Designing an antibody against a Lokiarchaeota AsnC/Lrp protein

This site asks a binder to cover nonpolar side chains while accommodating the charges beside them. Methionine, phenylalanine, alanine and leucine lie among lysines and acidic residues on a largely helical surface. The target is a transcription regulator AsnC/Lrp ligand binding domain-containing protein from Candidatus Lokiarchaeota.

Target sequence: MEKIKMSTQDKVVAFILLVTDSVATQQIFHDVKKMDKVKEAHMIYGDYDLIIKVELNNLQEMTAFMMQLRKDFAVKKSSTLITLSEGNSS

Starting antibody Fv: VH: EVQLVESGGVVVQPGGSLRLSCAASGFTFSDQSMSWVRQAPGKGLEWVSLIARSGINSYYADSVKGRFTISRDNSKNSLYLQMSSLRAEDTALYYCASTPSYLYRGSPYEKDVWGKGTTVTVSS VL: DIQMTQSPSSLSASVGDRVTITCQASQVILFLLNWYQQKPGKAPKLLIYDASNLYTGVPSRFSGSGSGTDFTFTISSLQPEDIATYYCQQSDEIPYTFGPGTKVDIK

Backbone model:
Amino acid sequence: MEKIKMSTQDKVVAFILLVTDSVATQQIFHDVKKMDKVKEAHMIYGDYDLIIKVELNNLQEMTAFMMQLRKDFAVKKSSTLITLSEGNSS
Amino acid sequence: EVQLVESGGVVVQPGGSLRLSCAASGFTFSDQSMSWVRQAPGKGLEWVSLIARSGINSYYADSVKGRFTISRDNSKNSLYLQMSSLRAEDTALYYCASTPSYLYRGSPYEKDVWGKGTTVTVSS
Amino acid sequence: DIQMTQSPSSLSASVGDRVTITCQASQVILFLLNWYQQKPGKAPKLLIYDASNLYTGVPSRFSGSGSGTDFTFTISSLQPEDIATYYCQQSDEIPYTFGPGTKVDIK
Repeated sequence: MEKIKMSTQDKVVAFILLVTDSVATQQIFHDVKKMDKVKEAHMIYGDYDLIIKVELNNLQEMTAFMMQLRKDFAVKKSSTLITLSEGNSS
Repeated sequence: EVQLVESGGVVVQPGGSLRLSCAASGFTFSDQSMSWVRQAPGKGLEWVSLIARSGINSYYADSVKGRFTISRDNSKNSLYLQMSSLRAEDTALYYCASTPSYLYRGSPYEKDVWGKGTTVTVSS
Repeated sequence: DIQMTQSPSSLSASVGDRVTITCQASQVILFLLNWYQQKPGKAPKLLIYDASNLYTGVPSRFSGSGSGTDFTFTISSLQPEDIATYYCQQSDEIPYTFGPGTKVDIK
């Protein structure tokens, strides 16, 4: 089994699942769409209320994004799923 | 054309109360997190408080926590600071400012806007 | 709370000189560090955000670098209009503390 590698040229792609206050979910959904780093956003059913796809340059930026997201919004719970990349292939 | 204009700064006695206002124009106020930053005479900048763009989350420096309340009214493009139990060390020029946020880097909504400040003097 | 220090507290330099100001955080922070310029009698202006990024409309003679606890602000060629006090500010952890400022004058 080959190891999956991250290229220094590839962005970090993650899916963030959020539990939000039910009265704030639509406002948060509209606000996250204004963020250039957010590539997709969906209101969802289930254990979570929102899923967003983000593209960042590295894991340090992921930490900064999550910290600031929790400061700006009433987030009850979050789960971050970072995608794996196989590296550059030419 | 882009402006923040603070008002309400006056001389007050220790233990007194005061409400500062800040009016925004020329930009979309509801897109910005907003802060109060103060500067005592001859001193440096001190972060006082921040309120998120929705108005739901607010934060305070320890030196003002429990005494100051930040609020905003996006329909009036206005930011407020309610001050109580004022002390001599609260004497300062109070700036209203938009707060750059990492979340909005690379989008046209992020702005660095400061008012000229309003002076609060707490005189015993 | 994260305390910020700056060095030097003041300096005088000639037009055209390279000026370097340092800022130190009391604990490791992410890259979320800003540099502000405040001219006498004026409100602060953002110059550098997130340690090294130039804010829109800011001249390229201004730059920033650093990580962890140690951050550096540089004016590559000092100009007369750069007379000001320069503040670092961390935006990693509430409260978003400023450094004490560095006053820059022309000889």

All structures and outcomes here are computed predictions, untested by experiment. Residues are numbered sequentially along each chain rather than by an antibody scheme. Each variant is built on and compared with the current lead, initially the starting design.

Problem: What happens when heavy-chain S33→K and Y102→D are combined with light-chain F31→Y?

Solution: The variant underperforms badly in silico and is dropped. In the current lead, heavy-chain Y102 in CDR-H3 lies against target K37, E61, A64 and F65, light-chain F31 covers target Q60, E61 and A64, and heavy-chain S33 grazes target D72. The variant cannot be placed reliably, so its contacts are unknown. Trading a ring for a negative charge beside target E61 is plausibly harmful, but the substitutions cannot be judged separately.

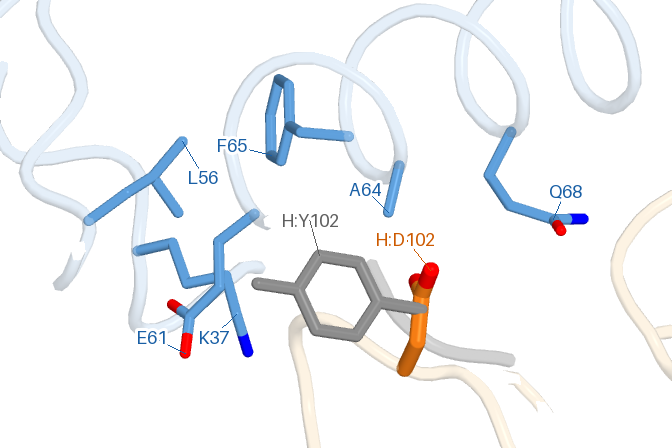
Heavy-chain Y102→D overlaid on the earlier pose, with the old side chain gray, the new one orange, and target residues including K37, E61 and F65 blue. Only one of the repeated predictions is pictured each time, with dashes for its possible hydrogen bonds; some don't hold up in repeat predictions, and the text doesn't count them.

Problem: How does light-chain Y96→E, in CDR-L3, fare?

Solution: It outperforms the starting design in silico and becomes the current lead. The tyrosine's hydrogen bond to target K71 becomes a salt bridge. Light-chain D92 loses its backbone hydrogen bond to that lysine, while heavy-chain Y102 gains contact with target Q68. Pairing the lysine with an opposite charge probably explains the gain.

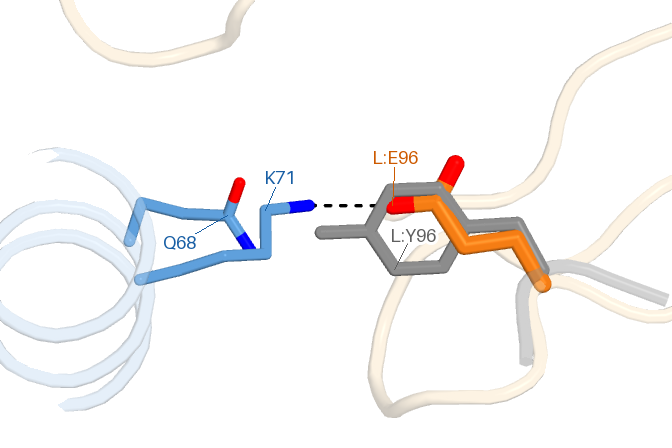
Light-chain Y96→E with target Q68 and K71.

Problem: What follows from heavy-chain R53→Y, L103→I and Y109→L together?

Solution: The combination falls far behind in silico and is discarded. In the current lead, heavy-chain R53 forms a salt bridge with target D31, heavy-chain Y109 rests on target K34, and heavy-chain L103 nestles among target M35, F65, Q68, L69 and D72. No dependable complex emerges for the variant. Losing the salt bridge may matter, as may isoleucine's branching closer to the backbone in a snug spot.

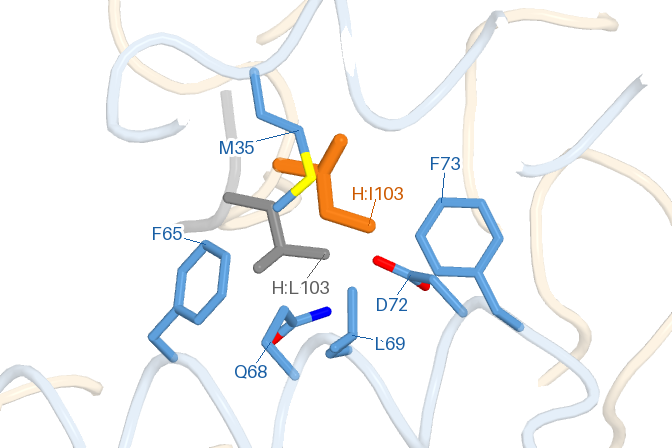
Heavy-chain L103→I with target M35, F65, Q68, L69, D72 and F73.

Problem: What does heavy-chain S33→N do in CDR-H1?

Solution: This substitution outperforms the current lead in silico and is carried forward. Serine scarcely reaches target D72, whereas asparagine hydrogen-bonds to it. The longer side chain appears to bring a donor within range of the carboxylate.

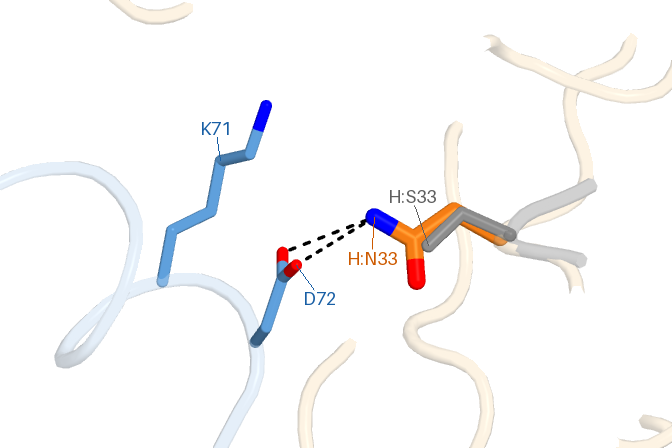
Heavy-chain S33→N with target K71 and D72.

Problem: How does heavy-chain Y102→F compare?

Solution: The two are about level in silico, so tyrosine stays. Phenylalanine still lies against target K37, A64 and F65, exchanges contact with target Q68 for E61, and lacks the backbone hydrogen bond to target K37. This suggests that the ring matters more than its hydroxyl.

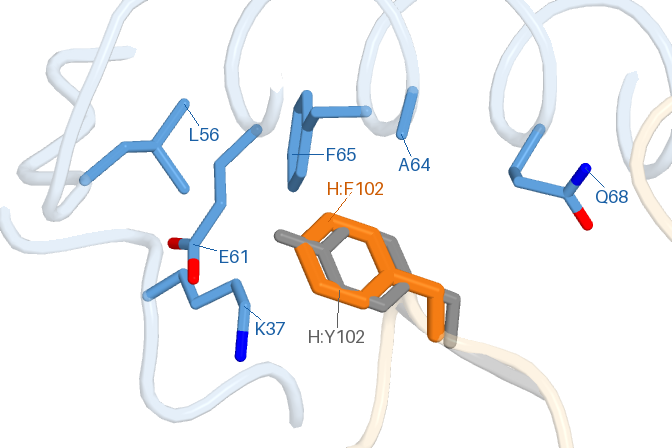
Heavy-chain Y102→F with target K37, E61, A64, F65 and Q68.

Problem: What is the effect of heavy-chain A52→N and R53→N with light-chain L30→N?

Solution: The variant underperforms by a wide margin in silico and is set aside. In CDR-H2, alanine's packing against target D72 and arginine's salt bridge with target D31 both dwindle to glancing contacts. In CDR-L1, leucine covers target Q60, T63 and A64, but asparagine finds no lasting partner. Heavy-chain Y104 also loses target K34. Short polar amides seem poor replacements for these interactions, though no single substitution can be blamed.

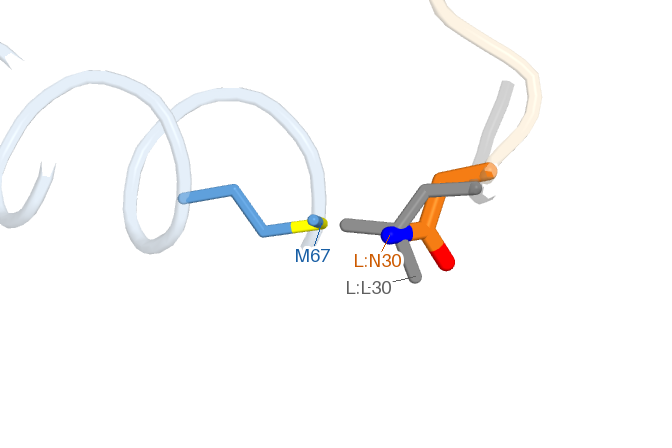
Light-chain L30→N with target M67, the earlier binder overlaid on the new pose.

Problem: What comes of heavy-chain Y102→W, Y104→F and K111→M, all in CDR-H3?

Solution: Together they outperform the current lead in silico, and all three are kept. Tryptophan retains the backbone hydrogen bond to target K37 and packs against target K37, E61, A64 and F65, giving up Q68. Phenylalanine keeps target K34 and M35 and adds F73, which heavy-chain R53 now touches too. Neither residue at heavy-chain 111 contacts the target consistently. Better coverage of nonpolar surface is a reasonable explanation, but the credit belongs to the set.

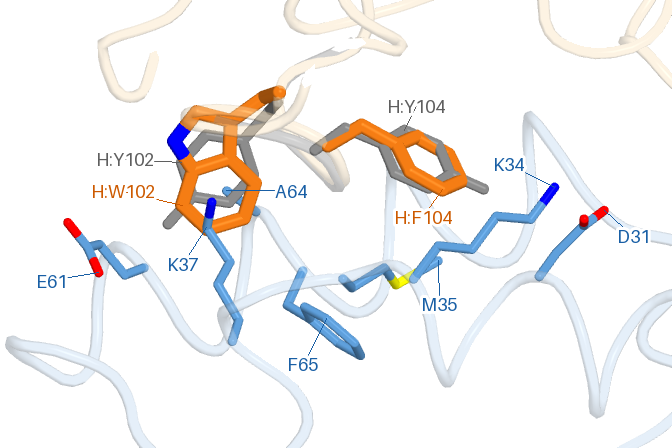
Heavy-chain Y102→W and Y104→F with target K34, M35, K37, E61, A64 and F65.

Problem: How do heavy-chain N57→H and F104→W fare alongside light-chain L30→F?

Solution: They underperform heavily in silico and are not kept. Heavy-chain N57 hydrogen-bonds to the target backbone at R70, K71 and F73. Histidine keeps only the last bond, while resting against target F73 and A74. Tryptophan adds contact with target D31 and a hydrogen bond to target D72, but heavy-chain S101 loses its own bond to that aspartate. The light-chain phenylalanine trades target A64 for M67. The larger rings may disrupt a well-fitted polar network despite their new contacts, though their separate effects are unknown.

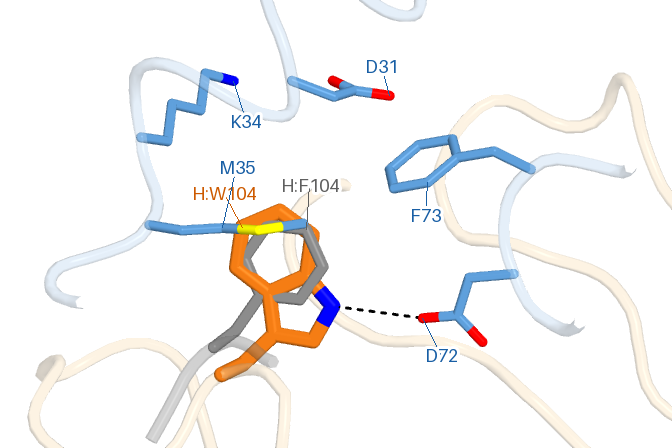
Heavy-chain F104→W with target D31, K34, M35, D72 and F73.

Problem: What happens with heavy-chain Y59→Q in CDR-H2?

Solution: Glutamine underperforms in silico, so tyrosine remains. The tyrosine both lies along target K71 and hydrogen-bonds to its backbone, while glutamine only brushes it. Nearby, heavy-chain A52 loses target D72, and heavy-chain R53 loses its salt bridge to target D31 and its contact with target F73. New contacts elsewhere, including a backbone hydrogen bond from light-chain S91 to target K71, apparently do not compensate. The ring may help seat the whole loop.

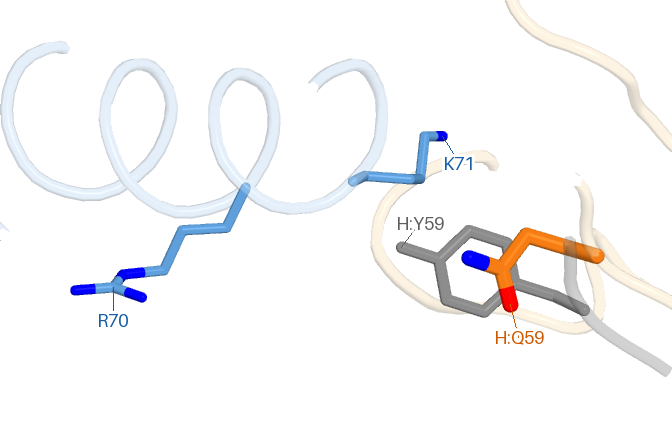
Heavy-chain Y59→Q with target R70 and K71.

Problem: What does heavy-chain F104→E do?

Solution: In silico it underperforms severely, and phenylalanine is retained. The ring's contacts with target K34, M35 and F73 disappear, and glutamate forms no stable replacement, even with the lysine. This patch seems to call for nonpolar packing, which a carboxylate that is costly to remove from water supplies poorly.

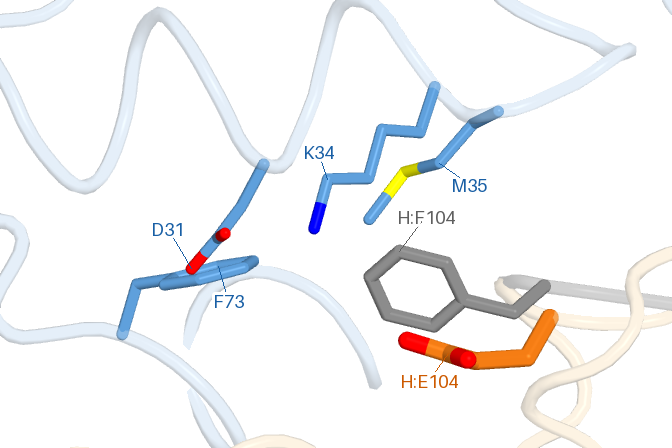
Heavy-chain F104→E with target D31, K34, M35 and F73.

Problem: How does heavy-chain Y109→Q, in CDR-H3, compare?

Solution: It roughly matches the current lead in silico and is not adopted. Tyrosine leans on target K34, whereas glutamine hardly meets it, suggesting that this contact contributes little.

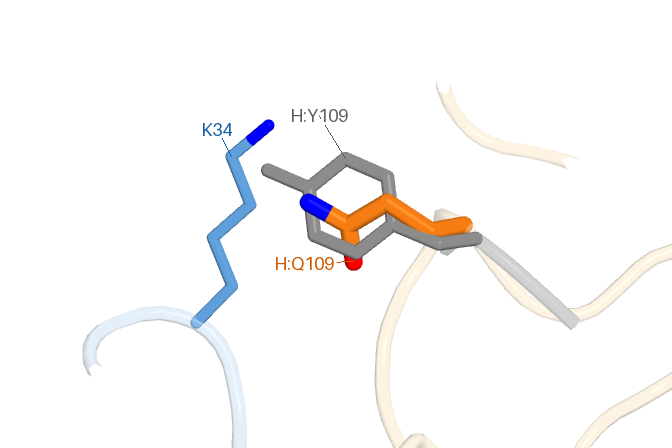
Heavy-chain Y109→Q with target K34.

Problem: What results from heavy-chain A52→W with light-chain F31→Q and S91→E?

Solution: This variant greatly underperforms in silico and is dropped. In the current lead, the small alanine sits against target D72, the phenylalanine covers target Q60, E61 and A64, and the serine's backbone hydrogen-bonds to target Q68. The variant's placement is too uncertain to assign contacts. Crowding by tryptophan, loss of aromatic packing and the added charge are all possible causes.

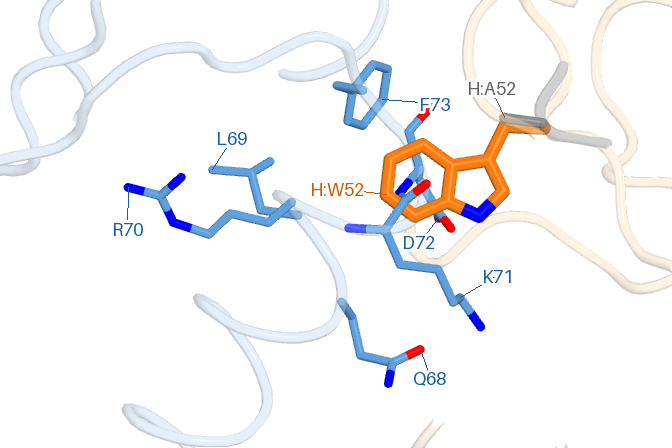
Heavy-chain A52→W overlaid on the earlier pose, with target Q68 through F73.

Problem: What is the effect of light-chain S91→L in CDR-L3?

Solution: Performance is essentially unchanged in silico, and serine stays. The hydrogen bond to target Q68 survives, as might be expected of one made through the binder's backbone. Heavy-chain L103 loses contact with target L69 at no evident cost.

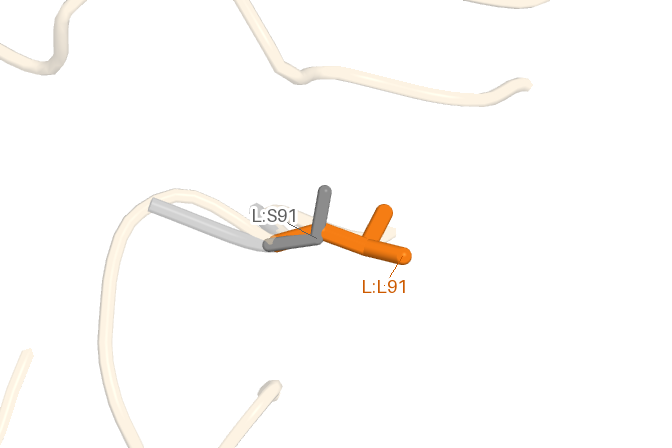
Light-chain S91→L, with no target residue close enough to be drawn.

Problem: What follows from heavy-chain Y109→W?

Solution: The result is a near tie in silico, leaving the current lead in place. Tryptophan rests on target K34 as tyrosine does, and its larger ring finds no further partner.

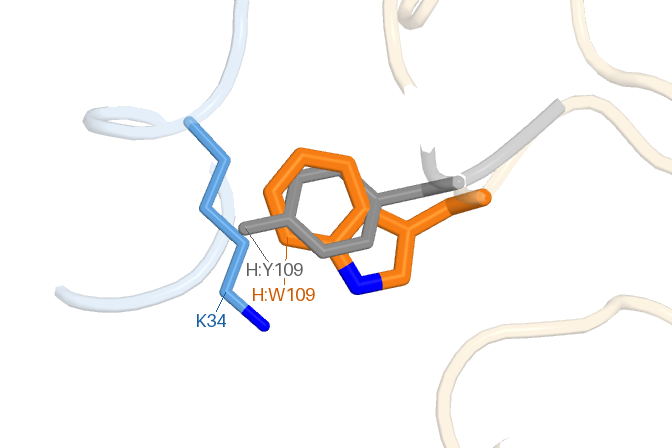
Heavy-chain Y109→W with target K34.

Problem: How does light-chain D92→R, in CDR-L3, fare?

Solution: The charge reversal underperforms in silico and is not kept. Aspartate only skims target M67 and Q68, while arginine packs against the methionine, and light-chain L32 shifts from target Q68 to A64. These contacts do not explain the decline. One possibility is that positive charge is unfavorable in the neighborhood of target K71.

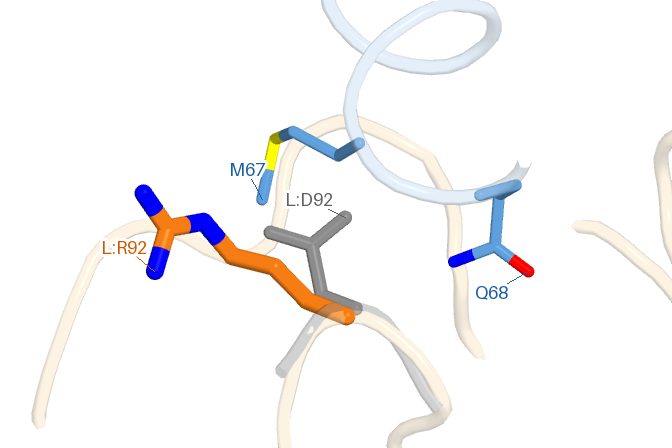
Light-chain D92→R with target M67 and Q68.

Problem: What happens with heavy-chain Y109→L?

Solution: Leucine performs on a par with tyrosine in silico, so the current lead stands. Both lie against target K34. Since glutamine and tryptophan also make little difference, this position appears tolerant.

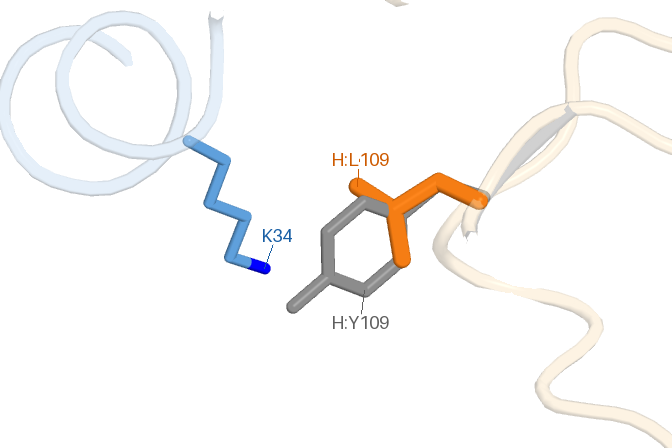
Heavy-chain Y109→L with target K34.

The best design overall carries light-chain Y96→E and heavy-chain S33→N, Y102→W, Y104→F and K111→M. It far outperforms the starting design in silico, and its interface is predicted with confidence.

Final sequence: VH: EVQLVESGGVVVQPGGSLRLSCAASGFTFSDQNMSWVRQAPGKGLEWVSLIARSGINSYYADSVKGRFTISRDNSKNSLYLQMSSLRAEDTALYYCASTPSWLFRGSPYEMDVWGKGTTVTVSS VL: DIQMTQSPSSLSASVGDRVTITCQASQVILFLLNWYQQKPGKAPKLLIYDASNLYTGVPSRFSGSGSGTDFTFTISSLQPEDIATYYCQQSDEIPETFGPGTKVDIK

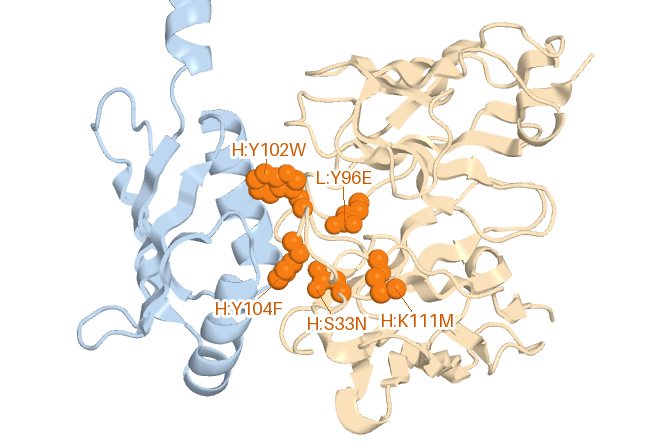
The whole final complex, with the target pale blue, the binder pale orange, and side chains that differ from the start as orange spheres.

The predictions favor a hydrophobic CDR-H3 core: an aromatic ring at heavy-chain 102 over target K37, A64 and F65, leucine at heavy-chain 103 among target M35, F65 and L69, and phenylalanine at heavy-chain 104 against target K34, M35 and F73. Beside it, they favor closely matched polar partners, namely light-chain E96 and heavy-chain Y59 for target K71, and heavy-chain N33 for target D72. Each of these three is supported by a single substitution.

The favored design also keeps heavy-chain A52, R53 and N57 and the nonpolar light-chain L30 and F31, although these, like heavy-chain L103, are varied only in combinations. Heavy-chain 109 accepts several side chains, and light-chain 91 accepts leucine. The predictions disfavor glutamate at heavy-chain 104, glutamine at heavy-chain 59 and arginine at light-chain 92, along with combinations that replace packing residues with short polar ones or add bulk around target D72 and F73.